# Side-chain edits in a minibinder against the ribonuclease P protein

The target is the protein component of ribonuclease P from Thermotogota.

Target sequence: MNLKDQSLSKNERLRRKADFDRVFKKGKSIVDPFFVVLYVKNGLPFSRIGVSIKRKFGKANSRNRLRRLVKEVYRTNKSAFPNGYDILFIARKDLSDLFKKRKVGFIDMVPVVIRIAEKTGETSDEKDTAVSDRFLQEKDLT

Starting binder sequence: NEYLKFFKKLEDELGKMKYIKRFKKLLKKKKKELKKEESKEEGIEDIVYIFRKFLFEVDDEEDLKIIIEVFKNNVPSEVYERLKEFYKAL

A model of the two together, with the target as the first chain:
């Protein structure tokens, strides 16, 4: 609990609207049972993270507690993620519900974050370009 | 510019929704940026941005349904299917 600011510096957090907007615009997506994760190269020697939770999934206090949990799990498992990415964890309804019911904590979240880290390494170069190219080709034909 | 035509259609269809004022403002901003656009990839990225942002920020299920129909009718099915998974996850 006392580790929240000491272990994840302000430079390692997504804080500005423009940074969040860039991730929404350019991020590759990973869909997991508990998160949708958007990630995109940032040109820095380190990664930055953010955690977003829709307002309908909980009151502000509850959402802030879940953000802190996710950041703590990320902080202690940073080595599993590639450097140089902006990474946005978007909590899904099922995670938010389990968290409010106190059915998910730090230990439960570790394997979830690790499998997302593995997918980030596998899919960082994958075929977002191919989807975009196909979209352009279809619109051009019409 | 073919993306200007797409954003014009989207603006017109969404302009009939009763509380999509912020979305219309976002569309107008991106339309102005597209007039400066040098790459088709930036146009696609703007579409992805608008859809993801709207899906995340809109809580009303009826509004989400309308937004999804507008995108479904204006993007290739493969792009729509990818974005459809995003909204179902949220």
């Amino acid at each position: 609990m006392n580790l929240k600011d000491q272990s994840l510096s302000k430079n390692e957090r997504l804080r500005r609207k423009a940074d969040f907007d860039r991730v929404f615009k350019k991020g590759k997506s990973i869909v997991d049972p508990f998160f949708v994760v958007l990630y995109v190269k940032n040109g820095l020697p380190f990664s930055r993270i953010g955690v977003s939770i829709k307002r309908k999934f909980g009151k502000a206090n509850s959402r802030n507690r879940l953000r802190r949990l996710v950041k703590e799990v990320y902080r202690t498992n940073k080595s599993a993620f590639p450097n140089g990415y902006d990474i946005l964890f978007i909590a899904r309804k099922d995670l938010s519900d389990l968290f409010k019911k106190r059915k998910v904590g730090f230990i439960d979240m570790v394997p979830v974050v690790i499998r997302i880290a593995e997918k980030t390494g596998e899919t960082s170069d994958e075929k977002d370009t191919a989807v975009s190219d196909r979209f352009l080709q279809e619109k051009d034909l019409t | 510019n073919e993306y200007l035509k797409f954003f014009k259609k989207l603006e017109d269809e969404l302009g009939k929704m009763k509380y999509i004022k912020r979305f219309k403002k976002l569309l107008k901003k991106k339309k102005k940026e597209l007039k400066k656009e040098e790459s088709k990839e930036e146009g696609i990225e703007d579409i992805v941005y608008i859809f993801r942002k709207f899906l995340f920020e809109v809580d009303d299920e009826e509004d989400l349904k309308i937004i999804i129909e507008v995108f479904k009718n204006n993007v290739p099915s493969e792009v729509y299917e990818r974005l459809k998974e995003f909204y179902k996850a949220l």

All structures and outcomes here are computed predictions, untested by experiment.

## V48A

The first candidate shortens binder Val48, a helix 3 residue that only grazes target Phe24 and Lys25. The modelled interaction gets weaker. Ala48 has no persistent target contact, and binder Phe56 loses its backbone hydrogen bond to target Lys54. Valine's bulk may help seat the helix. The starting design remains the incumbent.

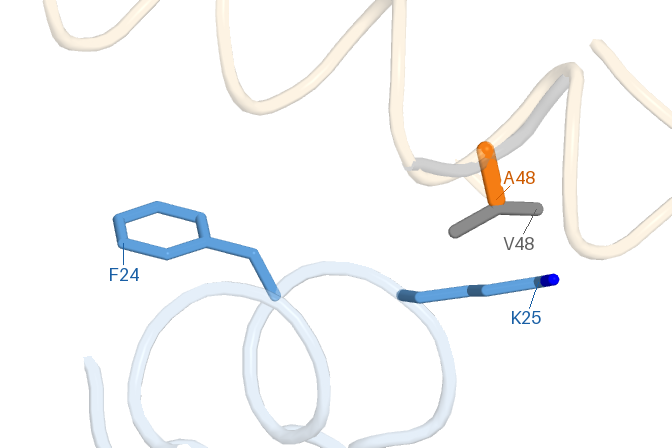
V48A beside target Phe24 and Lys25, with the old side chain gray, the new one orange and target residues blue. Each close-up shows one of several predicted models, with close polar atoms joined by dashes; the text follows the consensus of the predictions, so the two can differ.

## Y19L+R52S

Binder Tyr19, in helix 2, has no lasting target contact, whereas Arg52, in helix 3, hydrogen-bonds to the backbone of target Phe24 and Gly27 and rests against Phe24 and Leu38. The pair of edits is computed to be strongly unfavorable, leaving no reliable binding pose. Serine probably cannot span arginine's contacts, although neither edit is isolated.

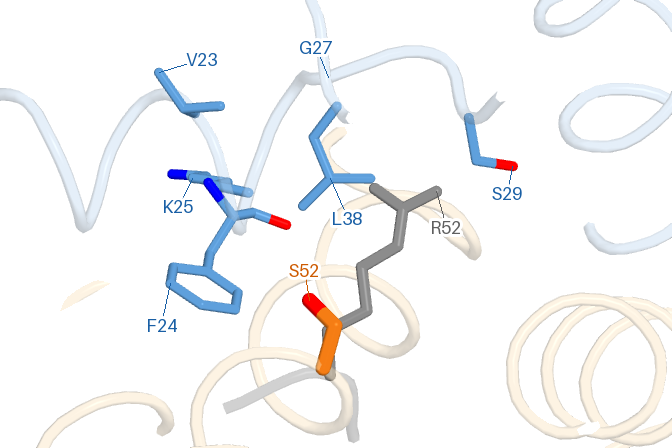
R52S overlaid on the earlier pose, with target Val23, Phe24, Lys25, Gly27, Ser29 and Leu38.

## R82A

This edit truncates binder Arg82, in helix 5, which just brushes target Ser29. The modelled interaction becomes much weaker, and the binder cannot be placed with confidence. So light a contact does not explain so large a loss.

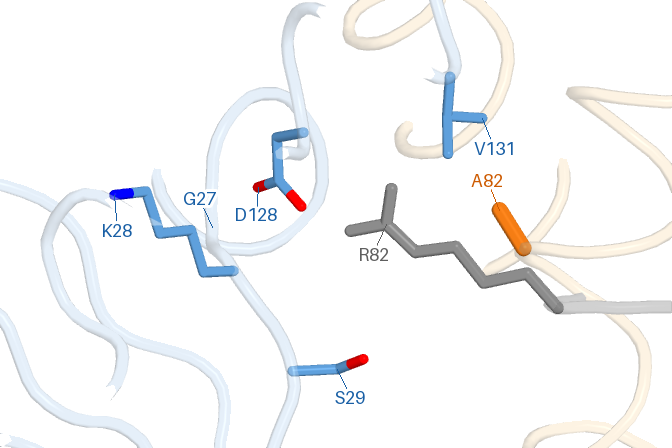
R82A overlaid on the earlier pose, with target Gly27, Lys28, Ser29, Asp128 and Val131.

## F6I+A89L

Binder Phe6, in helix 1, makes no stable target contact; Ala89, in helix 5, lies against target Arg92 and forms a backbone hydrogen bond to it. The candidate is computed to be highly unfavorable. No dependable pose emerges, and the loss cannot be assigned to either edit.

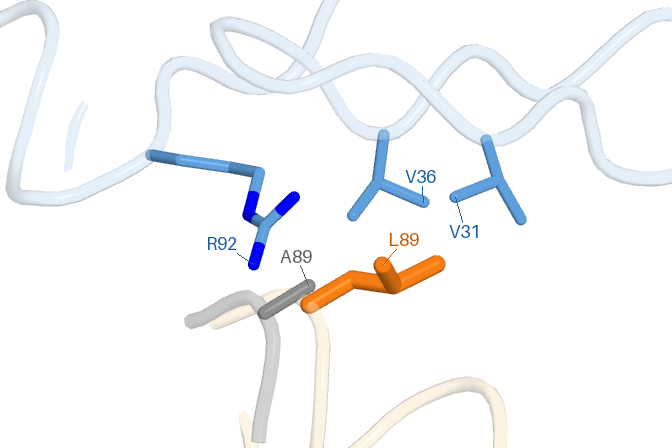
A89L with target Val31, Val36 and Arg92.

## E45D

Binder Glu45, in helix 3, sits against target Lys25 and Lys26. Aspartate keeps its charge with one less methylene. The modelled interaction weakens, and the pose becomes uncertain. Side-chain length may therefore matter beside these lysines.

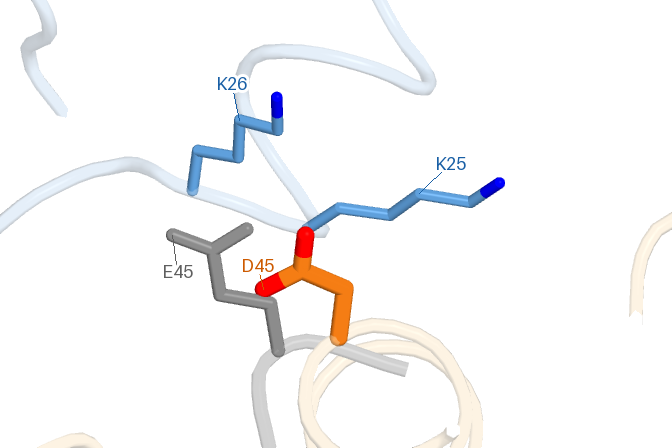
E45D with target Lys25 and Lys26.

## L55M

Methionine replaces binder Leu55, in helix 3, whose backbone hydrogen-bonds to target Lys54. The modelled interaction gets stronger, and this candidate becomes the incumbent. Met55 keeps the bond, while binder Ala89 gains contact with target Val31 and binder Phe56 loses its backbone bond to Lys54. The flexible, unbranched side chain may let the binder settle differently, but its own contacts do not explain the gain.

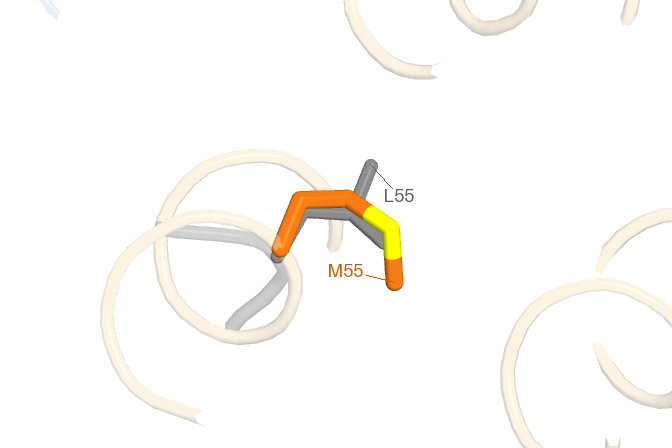
L55M, with no target residue near enough to draw.

## E42Q+E45D

Both edits lie in binder helix 3, where Glu42 forms a salt bridge with target Lys25 and Glu45 leans on the same lysine. Together they are computed to be strongly unfavorable. Gln42 has no persistent contact, and binder Phe86 loses target Leu38, although Asp45 touches Lys25 and forms a salt bridge with target Lys26. Removing an acid beside these lysines is a plausible cost, but E45D, already unfavorable alone, may contribute.

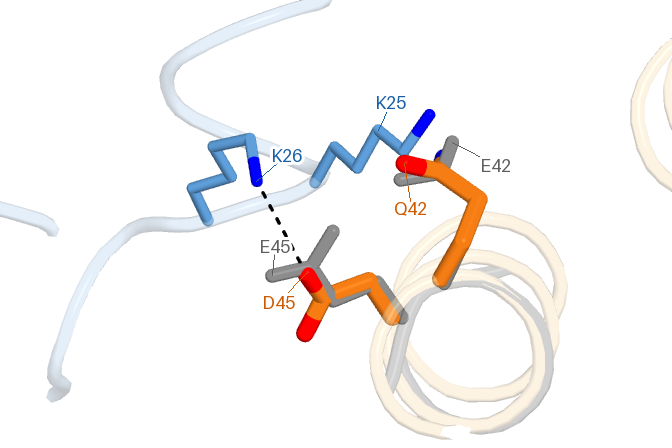
E42Q+E45D with target Lys25 and Lys26, the old binder superposed on the new pose.

## E85D+L90H

Binder Glu85, in helix 5, hydrogen-bonds to target Ser29, and the binder's terminal Leu90 skims target Ile90 and Ala91. With both replaced, the modelled interaction is about the same, and the incumbent stays. Asp85 only grazes target Ser29 and Val31, and His90 has no stable contact. Binder Glu42 also loses its salt bridge to target Lys25, and binder Ala89 its contact with target Val36. These contacts appear dispensable in this setting.

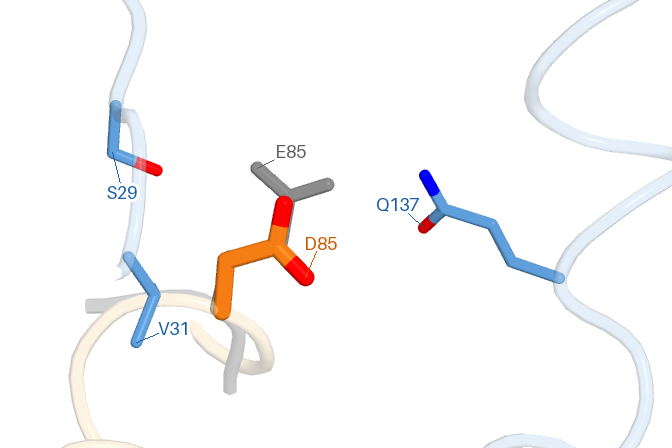
E85D with target Ser29, Val31 and Gln137, the old binder superposed on the new pose.

## K30G

This candidate removes the side chain of binder Lys30, in helix 2, whose positive charge lies near target Lys25. The modelled interaction gets weaker. Gly30 makes no lasting contact, and binder Asp59 loses a backbone hydrogen bond to target Lys56. Glycine's tendency to loosen helices may outweigh the relief of repulsion in this particular sequence.

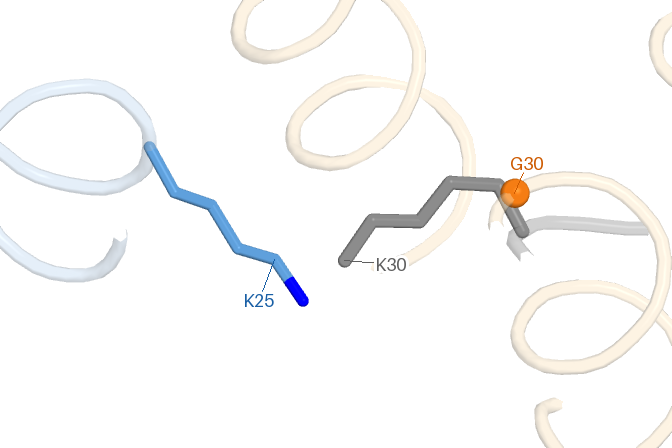
K30G with target Lys25.

## A89L

Leucine replaces binder Ala89, which now touches target Val31, Val36 and Arg92 and has a backbone hydrogen bond to Arg92. The edit is computed to be favorable and joins L55M in the incumbent. Leu89 nestles against target Val36 and Ile90. Binder Glu85 gains packing against target Ser29 and Val31, and binder Phe56 recovers its backbone bond to target Lys54.

The larger aliphatic side chain probably covers this nonpolar strand surface better. The earlier loss with F6I+A89L may thus reflect F6I or the absence of Met55.

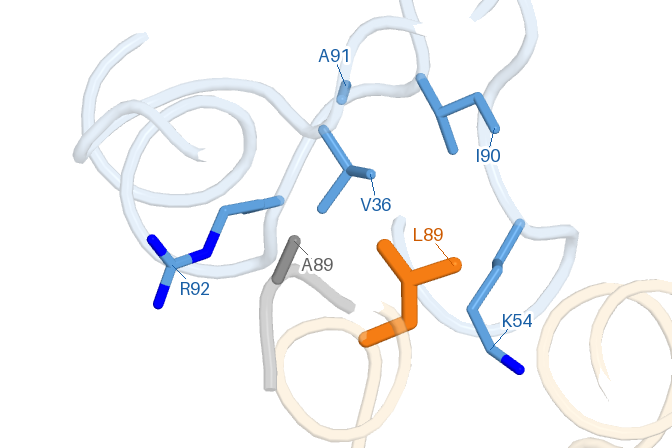
A89L with target Val36, Lys54, Ile90, Ala91 and Arg92, the old binder superposed on the new pose.

## K40R

Binder Lys40, in helix 3, has no sustained target contact, and arginine preserves its charge. The modelled interaction becomes far weaker. Arg40 likewise stays off the target. Binder Leu89 gains contact with target Arg92, but binder Phe56 loses its backbone bond to target Lys54, and binder Glu85 and Phe86 lose packing against target Ser29 and Phe24, respectively. The effect seems indirect, and its cause is unclear.

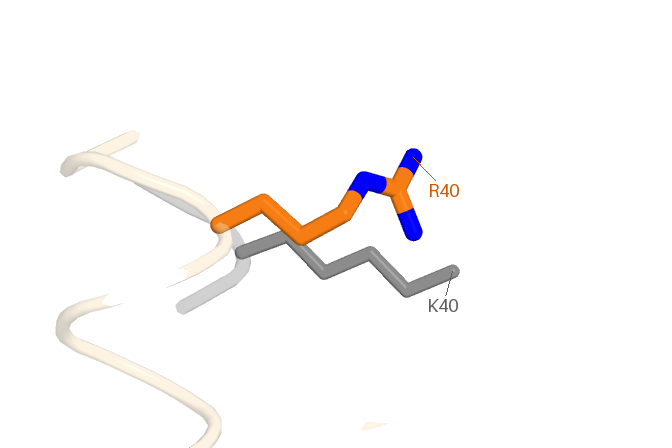
K40R, with no target residue near enough to draw.

## F56E+L90Y

Binder Phe56, in helix 3, lies against target Phe24, Ser52, Ile53, Lys54 and Ile90, with a backbone bond to Lys54; binder Leu90 brushes target Lys56. Replacing both is computed to be highly unfavorable, with no trustworthy pose. Placing a carboxylate against nonpolar Phe24 and Ile90 is a likely cost, though L90Y may share responsibility.

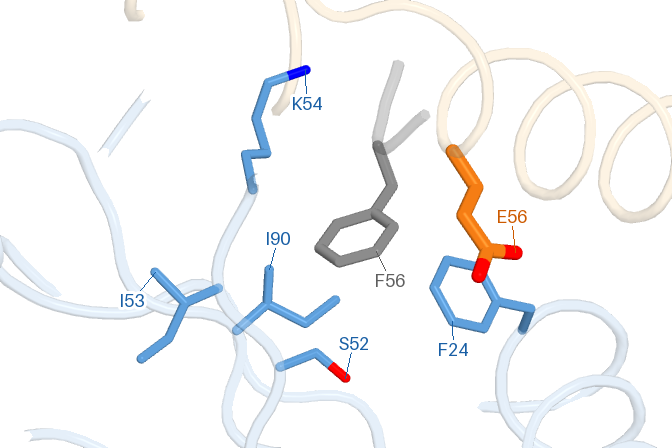
F56E overlaid on the earlier pose, with target Phe24, Ser52, Ile53, Lys54 and Ile90.

## V48A with Met55 and Leu89

Binder Val48, still in light contact with target Phe24 and Lys25, is again trimmed to alanine. The modelled interaction weakens. Ala48 grazes the same residues, but the pose shifts: binder Glu45 gains packing against target Lys26, binder Glu85 loses it against target Ser29, and binder Lys88's charge no longer lies near target Arg92. A second loss supports a role for valine in positioning helix 3.

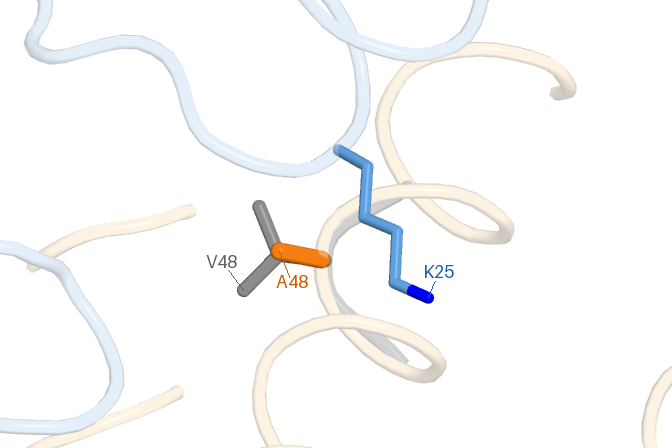
V48A with target Lys25, the old binder superposed on the new pose.

## E45D with Met55 and Leu89

Binder Glu45 now rests on target Lys25 and forms a salt bridge with target Lys26. Shortening it is computed to be unfavorable. Asp45 retains both interactions, while binder Glu85 loses packing against target Ser29. The local contacts do not explain the result, though a shorter reach could constrain the rest of the binder.

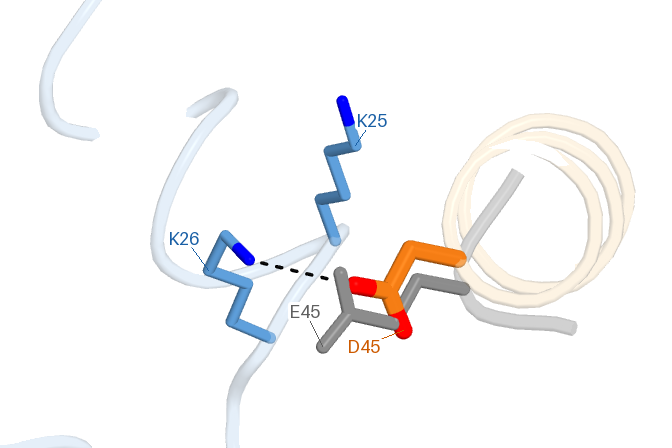
E45D beside target Lys25 and Lys26.

## K29E

This edit reverses the charge of binder Lys29, a helix 2 residue without regular target contact. The modelled interaction is essentially unchanged, and the edit is not kept. Glu29 also stays clear of the target, which probably accounts for the tolerance. The like charges of binder Lys88 and target Arg92 separate without evident benefit.

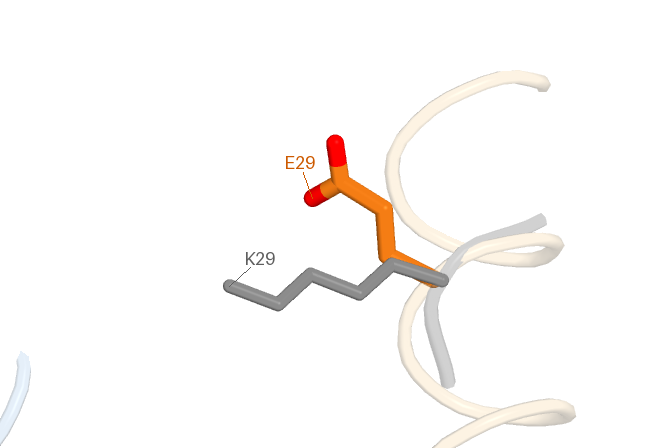
K29E, with no target residue near enough to draw.

## K30G+S39T

Glycine again replaces binder Lys30, near target Lys25, while threonine replaces binder Ser39, a loop residue with no stable target contact. The modelled interaction gets stronger, and both edits enter the incumbent. Neither new residue holds a target contact, but binder Asp59 and Glu61 gain salt bridges to target Lys54 and Lys56, respectively.

Binder Lys29 now approaches target Lys25, so relief of repulsion is an incomplete explanation. Because K30G alone was unfavorable before Leu89 was present, the gain could depend on S39T, the pairing or the changed background.

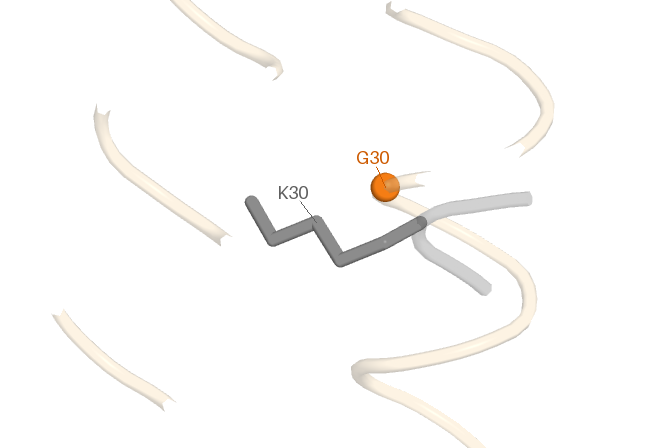
K30G, the old binder superposed on the new pose, with no target residue near enough to draw.

## F56V

Valine replaces binder Phe56, which contacts target Phe24, Ser52, Ile53, Lys54 and Ile90. The modelled interaction holds about level, and the incumbent is retained. Val56 touches only Phe24 and Ile90. Binder Lys53 and Asp59 lose salt bridges to target Asp21 and Lys54, and binder Leu89 loses a backbone bond to target Lys93. Alongside F56E+L90Y, this suggests that nonpolar character matters more here than an aromatic ring.

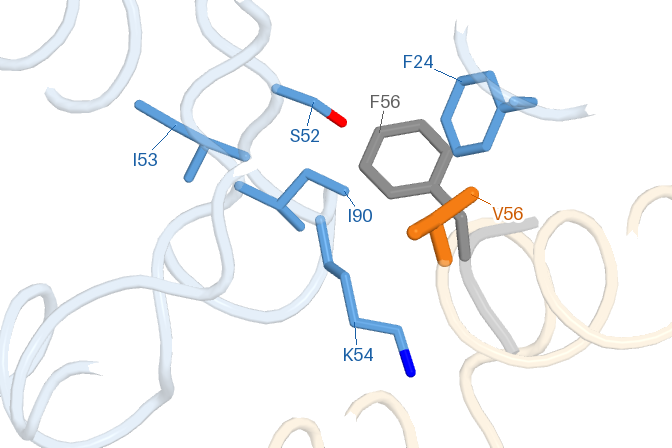
F56V with target Phe24, Ser52, Ile53, Lys54 and Ile90.

## M55V

Binder Met55, whose backbone bonds to target Lys54, becomes valine. The edit is computed to be roughly neutral and is not adopted. Val55 keeps the bond, while binder Leu89 gains contact with target Arg92 and loses its backbone bond to target Lys93. Since branched valine serves about as well, flexibility alone is unlikely to explain methionine's advantage over leucine.

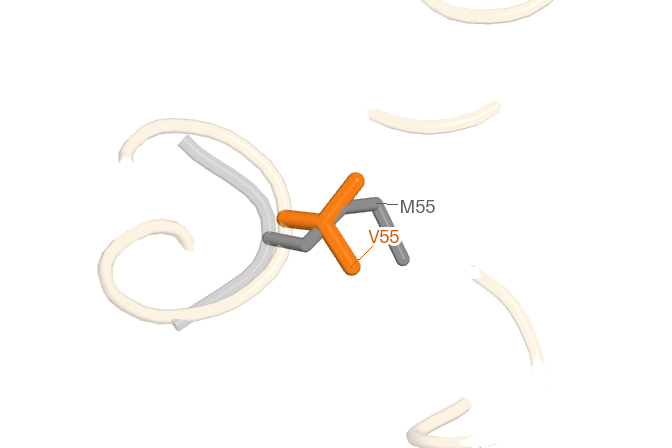
M55V, with no target residue near enough to draw.

## K30G+S39T+L55M+A89L

The last incumbent is the best design overall, with a confidently predicted interface and a modelled interaction much stronger than the starting design's.

Final binder sequence: NEYLKFFKKLEDELGKMKYIKRFKKLLKKGKKELKKEETKEEGIEDIVYIFRKFMFEVDDEEDLKIIIEVFKNNVPSEVYERLKEFYKLL

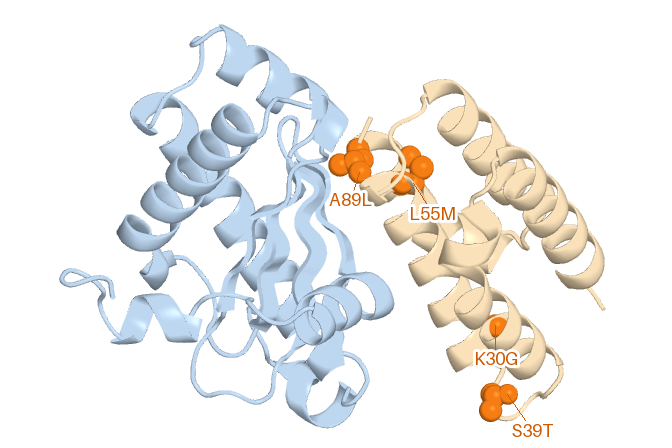
The final complex, with the target pale blue, the binder pale orange and side chains that differ from the start as orange spheres.

## What the predictions favor

The predictions favor nonpolar coverage of target Phe24, Val36, Leu38 and Ile90, supplied by binder Phe56, Phe86 and Leu89. Position 56 also accepts valine, and leucine improves on alanine at 89 with Met55 present. At binder position 55, methionine or valine is suitable.

Around this patch, they favor acids facing the target's lysines: binder Glu45 and Asp46 at target Lys26 and Lys25, and binder Asp59 and Glu61 at target Lys54 and Lys56. Binder Tyr49 and Lys53 engage target Asp21, while binder Arg52 reaches the target backbone at Phe24 and Gly27. Of these polar residues, only Glu45 and Arg52 are edited, so the other roles, like that of Phe86, rest on modelled contacts alone.

The predictions disfavor shortening binder Glu45, Val48 or Arg82 and, on the evidence of paired edits, serine at 52 or an acid at 56. Positions without target contact also call for care, since even the conservative K40R is computed to be strongly unfavorable.